A tryptophan sits in a loop just ahead of the paired cysteines of our target, a thioredoxin from Bacteroidota, offering a broad aromatic surface to an approaching protein. The binder is a nanobody of 121 residues, numbered sequentially along the chain rather than by an antibody scheme. Every structure here is a model, and every binding outcome is a prediction drawn from such models, not a measurement.

Target sequence: MGAVPESEKIVTLTDKNYQNQIKKGVVMVDFWAEWCMPCKVMGPVLNDLAEDDNFKPTVAKLNVDHFQSVSQKFGIRGIPTIILFKDGKEVDRIVGVKPKDFLIKAANKHV

Starting nanobody: QVQLVESGGGLVQAGGSLRLSCAASGFTISGAYMAWYRQAPGKEREWVAAIYGPRGTTRYADSVKGRFTISRDNAKNTVYLQMNSLKPEDTAVYYCNVRPIRSSYLGPAYWGQGTQVTVSA

Structure prediction before any mutation:
Amino acid sequence: MGAVPESEKIVTLTDKNYQNQIKKGVVMVDFWAEWCMPCKVMGPVLNDLAEDDNFKPTVAKLNVDHFQSVSQKFGIRGIPTIILFKDGKEVDRIVGVKPKDFLIKAANKHV
Amino acid sequence: QVQLVESGGGLVQAGGSLRLSCAASGFTISGAYMAWYRQAPGKEREWVAAIYGPRGTTRYADSVKGRFTISRDNAKNTVYLQMNSLKPEDTAVYYCNVRPIRSSYLGPAYWGQGTQVTVSA
């Protein structure tokens, strides 16, 4: 089964850009790795959120193998993990696979 | 105890080739995530290539795709990086990195000591 193409609206985070990308507004960051099978389940969910004009948060992803220093900074111990940031501050942390409605409800608490 | 020993670095002219080796002990590579990283002077360490899973799935950074090939020899418990068409910007210390794959658990990674690759113009 081939992977669903990632939405172009999803922001790819790096060690160089993540601070600026999470600094303002609400940002939903998915921490993932290519070897992680549950992370692949989250791909379509995040694509749907990024393409949903009513979903206000920025959707972003950070590859934990490519940028190990960033995943260590946020204490990522399992993947997938989604961290919600508001104005650069972590306001929620969601571990494991969750459906779209769950993520919308979690994000709505902070928008 | 997990040990990773890189070798095969050296000085080479642009356009040349080198083959890096990473011999692992205390750990079986066939079920692991094995990757090469590099760090150029004054720059942050960057991911270069990886091999993982039982089928040996490979992935490459855009900057090396088509020029570098990662492979492994499970019998020798060794991972290789064949570097062709080398450019001066490939000059860096190359590090081997390994992480056990256990479902969704993100456990510790182990690093080798690094091997210097220098590409002269």

That tryptophan is the target's Trp35. Around it the target presents acidic Glu34 and Asp65, polar His66 and Gln68, nonpolar Val64, and a loop running from Ile76 to Ile79. In the starting model, the nanobody's Tyr33, Tyr52, Ile101 and Leu106 gather around Trp35, while its Arg59 and Arg99 pair with Glu34 and Asp65, respectively. Substitutions are always in the nanobody, and each candidate is built on, and compared with, the best design so far.

The first candidate, Y52R in CDR2, is strongly disfavored by the calculation. The tyrosine lies against the target's Glu34 and Trp35. An arginine might seem a natural partner for the glutamate, but the model cannot place it with confidence. Losing the flat ring beside Trp35 is a plausible cause, though there are no reliable new contacts to confirm it.

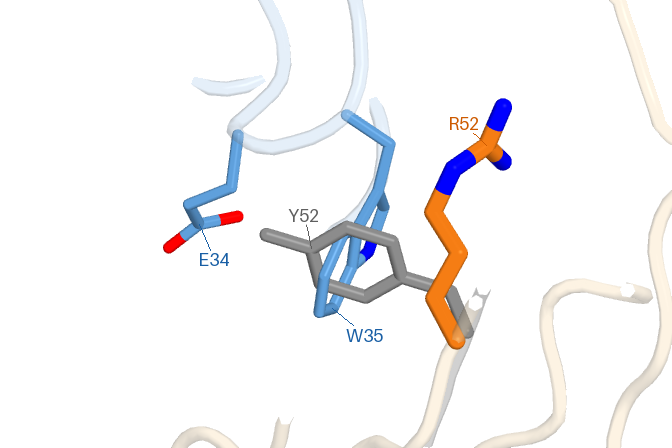
Y52R beside the target's Glu34 and Trp35, with the old side chain gray, the new one orange and target residues blue. The close-ups each come from a single predicted structure, whose polar contacts are dashed; the description keeps to bonds found in a majority of the models.

Y52W together with P100F in CDR3 gives higher predicted affinity, and both are carried forward. Trp52 keeps the tyrosine's contacts with the target's Glu34 and Trp35, perhaps covering them better with its larger ring. Neither proline nor phenylalanine at 100 touches the target consistently, but replacing a proline can alter a loop's shape. We cannot divide the credit between them.

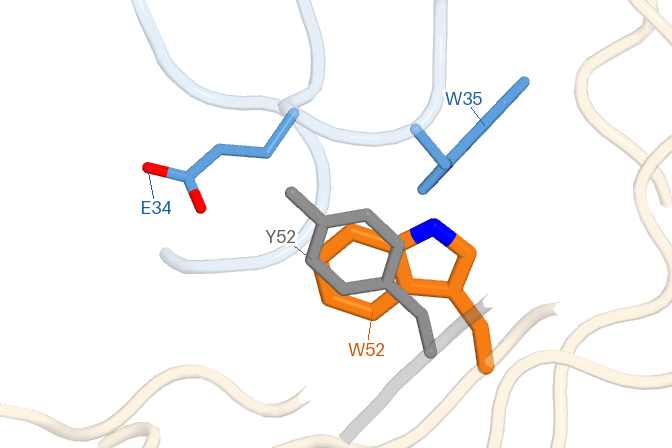
Y52W with the target's Glu34 and Trp35.

With R99L in CDR3, predicted affinity falls sharply. Arg99 forms a salt bridge with the target's Asp65 and a hydrogen bond with its Gln68, whereas leucine only grazes Asp65. The likely cost is an acidic group left without its positive partner.

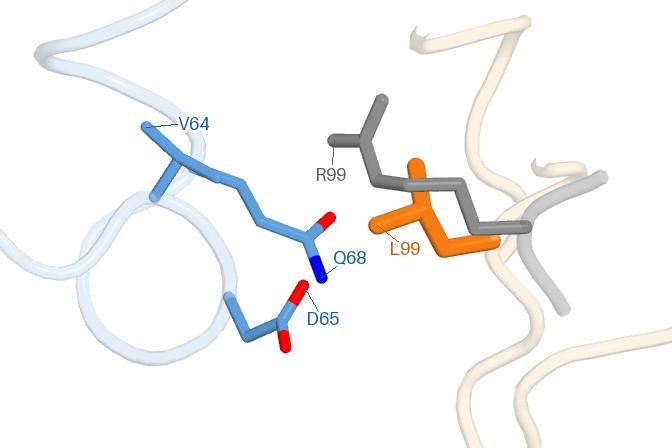
R99L with the target's Val64, Asp65 and Gln68.

S104L, also in CDR3, is disfavored. The backbone hydrogen bond to the target's Ile79 survives, and the leucine adds contact with Pro38 and Ile79, which the nanobody's Leu106 now reaches too. Elsewhere, hydrogen bonds from Tyr33 to the target's Asp65 and from Arg99 to its Gln68 disappear. The contacts give no clear cause, but they show that touching more surface need not improve a prediction.

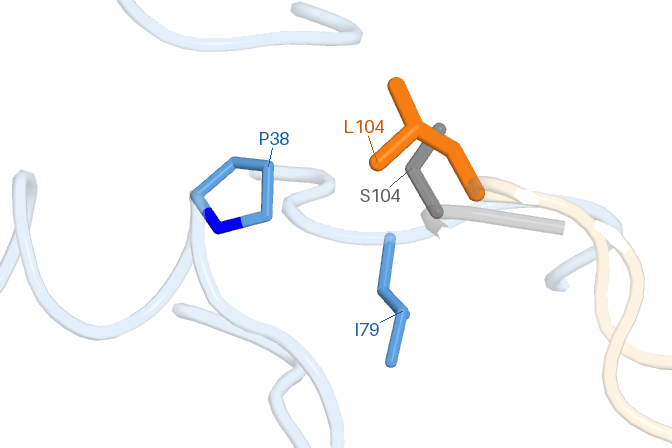
S104L with the target's Pro38 and Ile79.

For Y33I in CDR1, predicted affinity is much lower. The tyrosine spans the target's Trp35 and Asp65 and hydrogen-bonds to the latter, while isoleucine reaches only Trp35. The nanobody's Ile101 also loses Trp35, and Arg99 loses its bond to Gln68. A short, branched side chain seems unable to stand in for the long aromatic one.

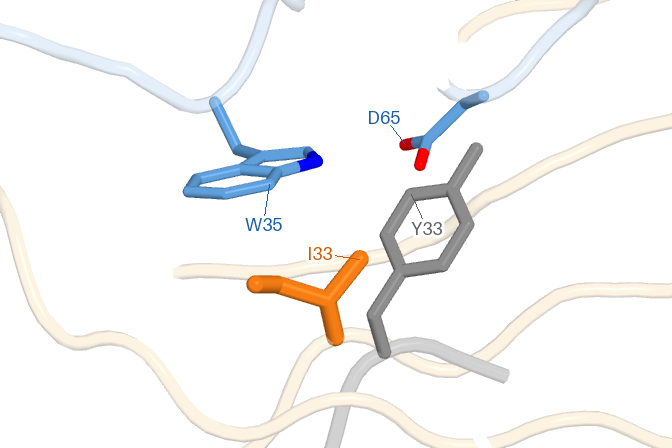
Y33I with the target's Trp35 and Asp65.

The calculation favors A109T in CDR3, which joins the best design so far. Alanine hardly reaches the target's Gln68, but threonine rests against it and forms a hydrogen bond, as a small hydroxyl-bearing residue can with an amide. Arg99 also settles against the target's Trp35. The gain comes despite the loss of the Tyr33 bond to Asp65 and the Arg99 bond to Gln68, suggesting that neither is essential.

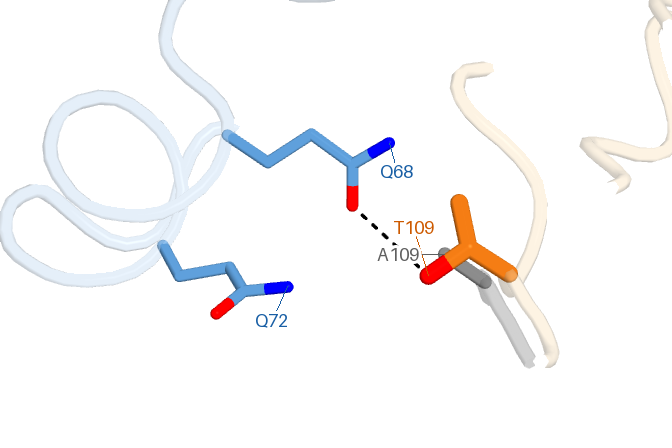
A109T with the target's Gln68 and Gln72.

R59K in CDR2 leaves predicted affinity about the same and is not kept. Lysine still lies along the target's Glu34 but no longer makes the arginine's salt bridge. Perhaps a nearby positive charge is enough, or this pairing contributes little.

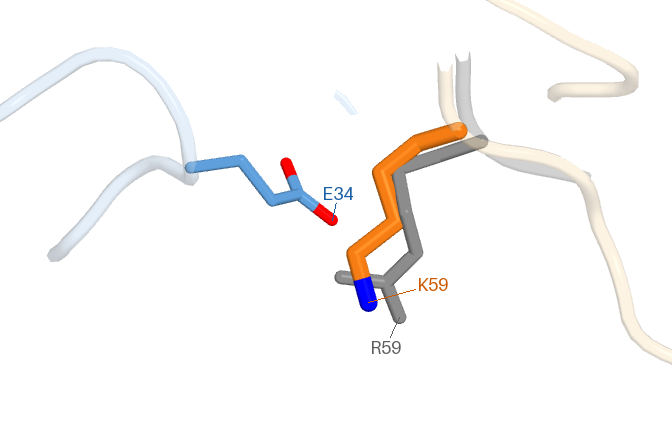
R59K with the target's Glu34.

The calculation is indifferent to Y105F in CDR3, so the tyrosine stays. Either ring merely brushes the target's Trp35 and Arg77, with phenylalanine also skimming Gly78. Arg99 loses its contact with Trp35 at no evident cost. The tyrosine's hydroxyl appears to do little for the interface.

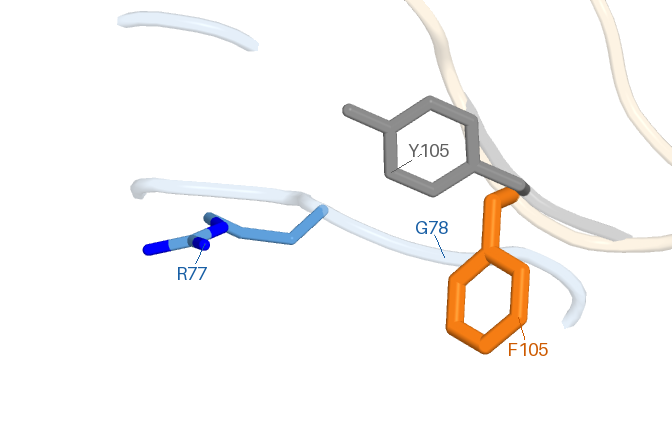
Y105F with the target's Arg77 and Gly78.

Y105W makes no appreciable difference to the prediction and is set aside. The bigger ring has the same glancing contact with the target's Trp35 and Arg77 as tyrosine does. Extra aromatic area presumably helps only where it can lie against something.

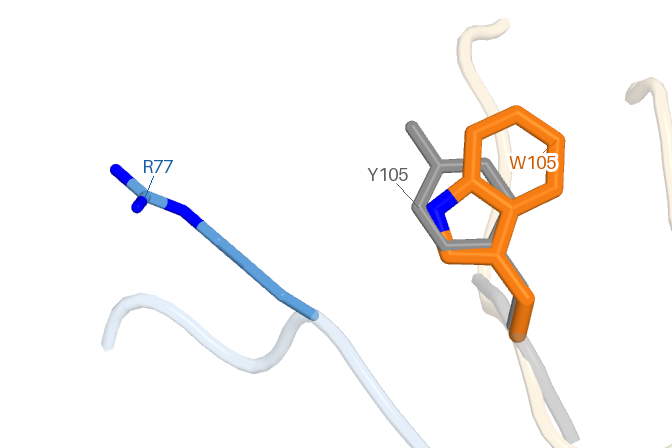
Y105W with the target's Arg77.

R99Q is heavily disfavored. Arginine both leans on the target's Trp35 and pairs with its Asp65, whereas glutamine makes only faint contact with Asp65 and Gln68. Side-chain contact with the target's Arg77 also passes from Leu106 to Tyr105. Since a polar replacement fails as the nonpolar one does, arginine's charge and reach are probably what count.

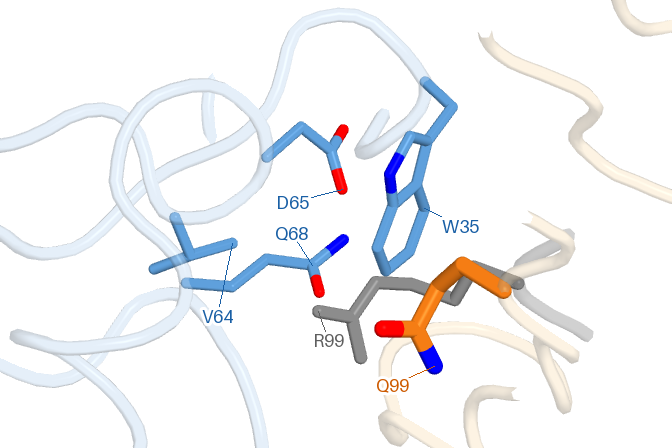
R99Q with the target's Trp35, Val64, Asp65 and Gln68.

L106D in CDR3 brings a large drop in predicted affinity. Leucine nestles among the target's Trp35, Val64, Ile76 and Arg77, and its backbone hydrogen-bonds to that of Arg77. Aspartate retains just a slight touch on Arg77. Although Tyr105 gains contact with the target's Gly78, Ser104 loses its backbone bond to Ile79 and Asn97 its bond to Gln68. A charge in this largely nonpolar niche seems to unsettle the loop around it.

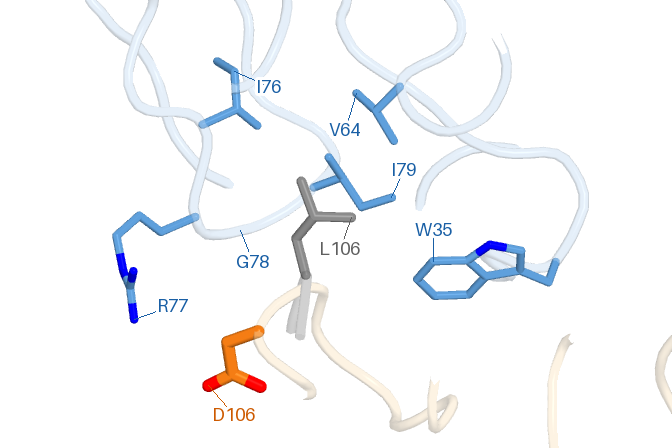
L106D with the target's Trp35, Val64 and Ile76 through Ile79.

Predicted affinity is far lower with T109H. Histidine still meets the target's Gln68 but lacks the threonine's hydrogen bond. Asn97 loses its own bond to Gln68 and Arg99 leaves Trp35, although Leu106 gains Ile79. The ring may be too bulky to sit well beside the glutamine.

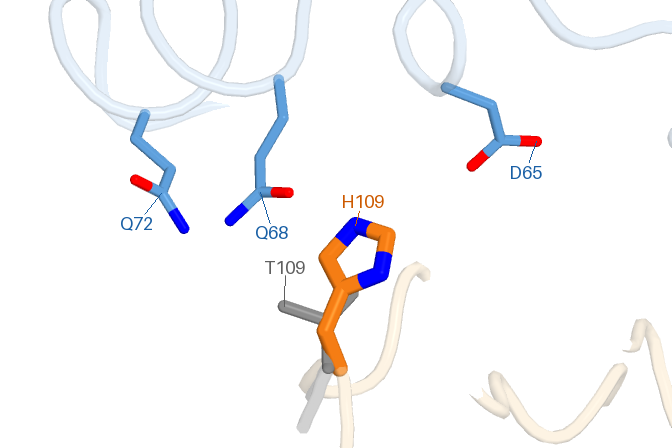
T109H with the target's Asp65, Gln68 and Gln72.

T109N is disfavored by the calculation, though less severely. Asparagine keeps a hydrogen bond to the target's Gln68 but gives up the snug contact, and Arg99 again leaves Trp35. Taken together, the variants at 109 suggest that both a hydrogen bond and a compact shape matter.

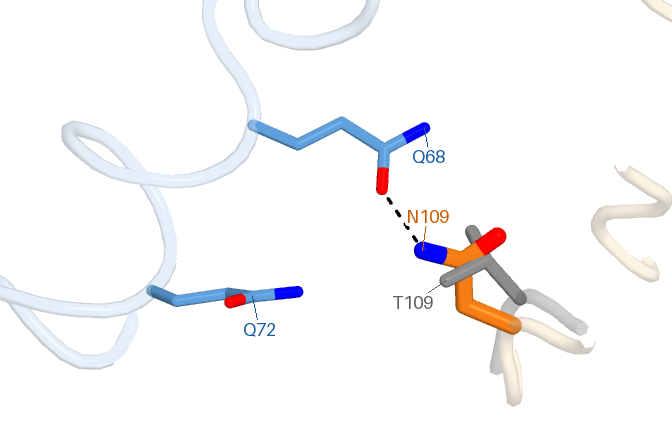
T109N with the target's Gln68 and Gln72.

Y33I, now in a design carrying Thr109, again lowers predicted affinity greatly. Isoleucine holds on to the target's Trp35 and loses Asp65; Asn97 loses its bond to Gln68, while Leu106 gains Ile79. Here the tyrosine has no hydrogen bond to Asp65 to begin with, so its value probably lies in the ring's size and reach.

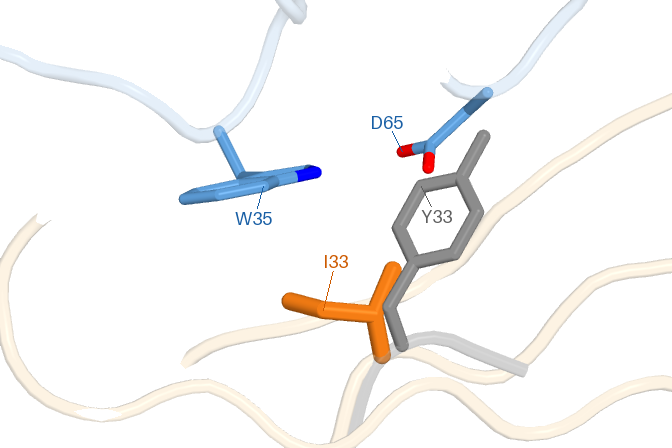
Y33I in the Thr109 design, with the target's Trp35 and Asp65.

N97S in CDR3 raises predicted affinity and is carried forward. Asparagine hydrogen-bonds to the target's Gln68, while serine makes no lasting contact with the target. Leu106 gains Ile79, but it does so in disfavored candidates too, so the contacts do not explain the improvement. Possibly Gln68, already served by the nanobody's Tyr37 and Thr109, is better off with a smaller neighbor.

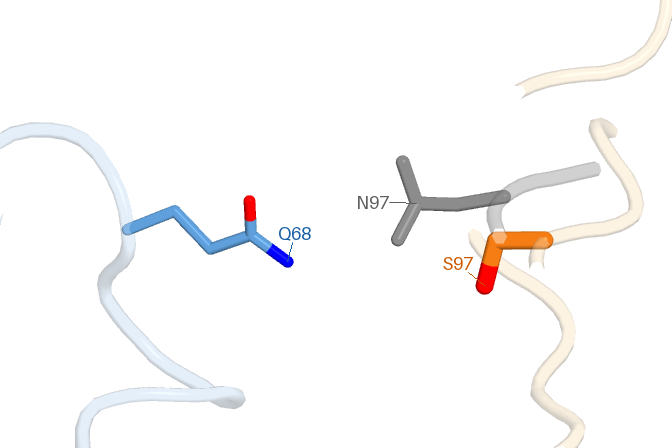
N97S with the target's Gln68.

The pair R99L and S104N is strongly disfavored. Leu99 touches the target's Trp35 but cannot form the salt bridge to Asp65, while Asn104 preserves the backbone bond to Ile79. Tyr33 and Trp47 gain contacts with the target's Asp65, and Leu106 loses Ile79. The earlier result for R99L alone makes it the likely culprit, leaving the effect of S104N unknown.

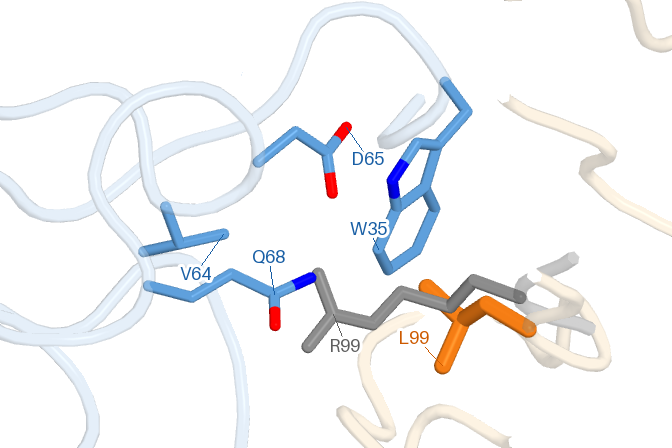
R99L with the target's Trp35, Val64, Asp65 and Gln68.

With L106M, predicted affinity is lower. Methionine retains the target's Trp35, Val64 and Ile76 and the backbone bond to Arg77, but loses side-chain contact with Arg77 and Ile79. Thr109 gains some contact with Gln68 without making up the difference. Nonpolar character helps here, it seems, but leucine's branched shape fits better.

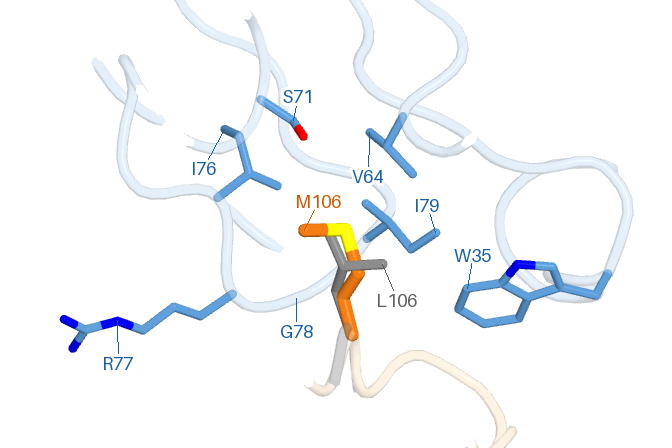
L106M with the target's Trp35, Val64, Ser71 and Ile76 through Ile79.

R59K combined with S104T leaves the prediction essentially unchanged, and neither is kept. Lysine again stays against the target's Glu34 without a salt bridge. Threonine keeps the backbone bond to Ile79 and adds contact with Pro38 and Ile79. As R59K alone is neutral in an earlier design, S104T is probably close to neutral too.

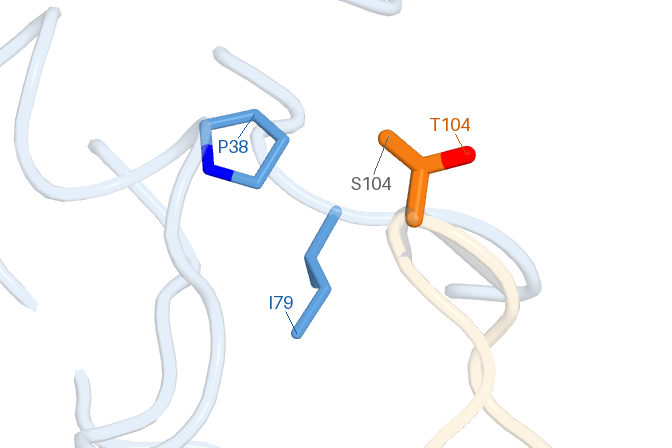
S104T with the target's Pro38 and Ile79.

The best design overall carries Y52W, N97S, P100F and A109T. Its predicted affinity is much higher than that of the starting nanobody, and its interface is modeled with confidence.

Final nanobody: QVQLVESGGGLVQAGGSLRLSCAASGFTISGAYMAWYRQAPGKEREWVAAIWGPRGTTRYADSVKGRFTISRDNAKNTVYLQMNSLKPEDTAVYYCSVRFIRSSYLGPTYWGQGTQVTVSA

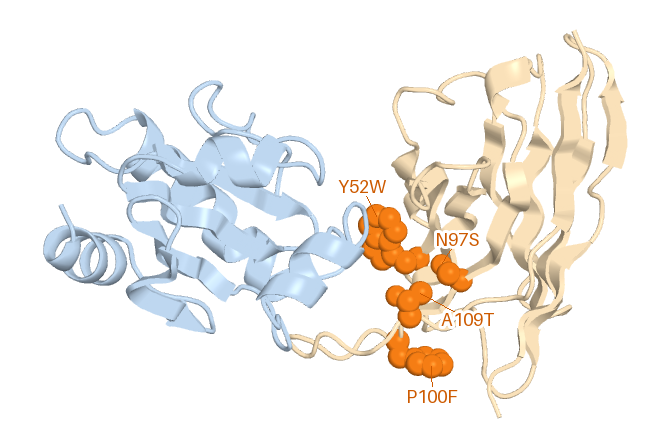
The final complex, with the target pale blue, the nanobody pale orange and the side chains that differ from the start as orange spheres.

What the predictions favor against this target is close packing around its Trp35, with a positive charge for its Asp65. Nanobody positions 33, 99 and 106 carry the interface: a tyrosine spanning Trp35 and Asp65, an arginine forming the salt bridge, and a leucine filling the niche by Val64 and Ile76. Position 52 does well with an aromatic ring, and the backbone at 104 and 106 pairs with the target's Ile79 and Arg77. Near the target's Gln68, the calculation prefers small polar residues, threonine at 109 and serine at 97, alongside the framework's Tyr37, which is never varied. Position 59 tolerates lysine, and 105 accepts any of the aromatic rings tried. The predictions argue against removing the charge at 99, placing one at 52 or 106, trading the ring at 33 for isoleucine, or adding bulk such as leucine at 104 or histidine at 109.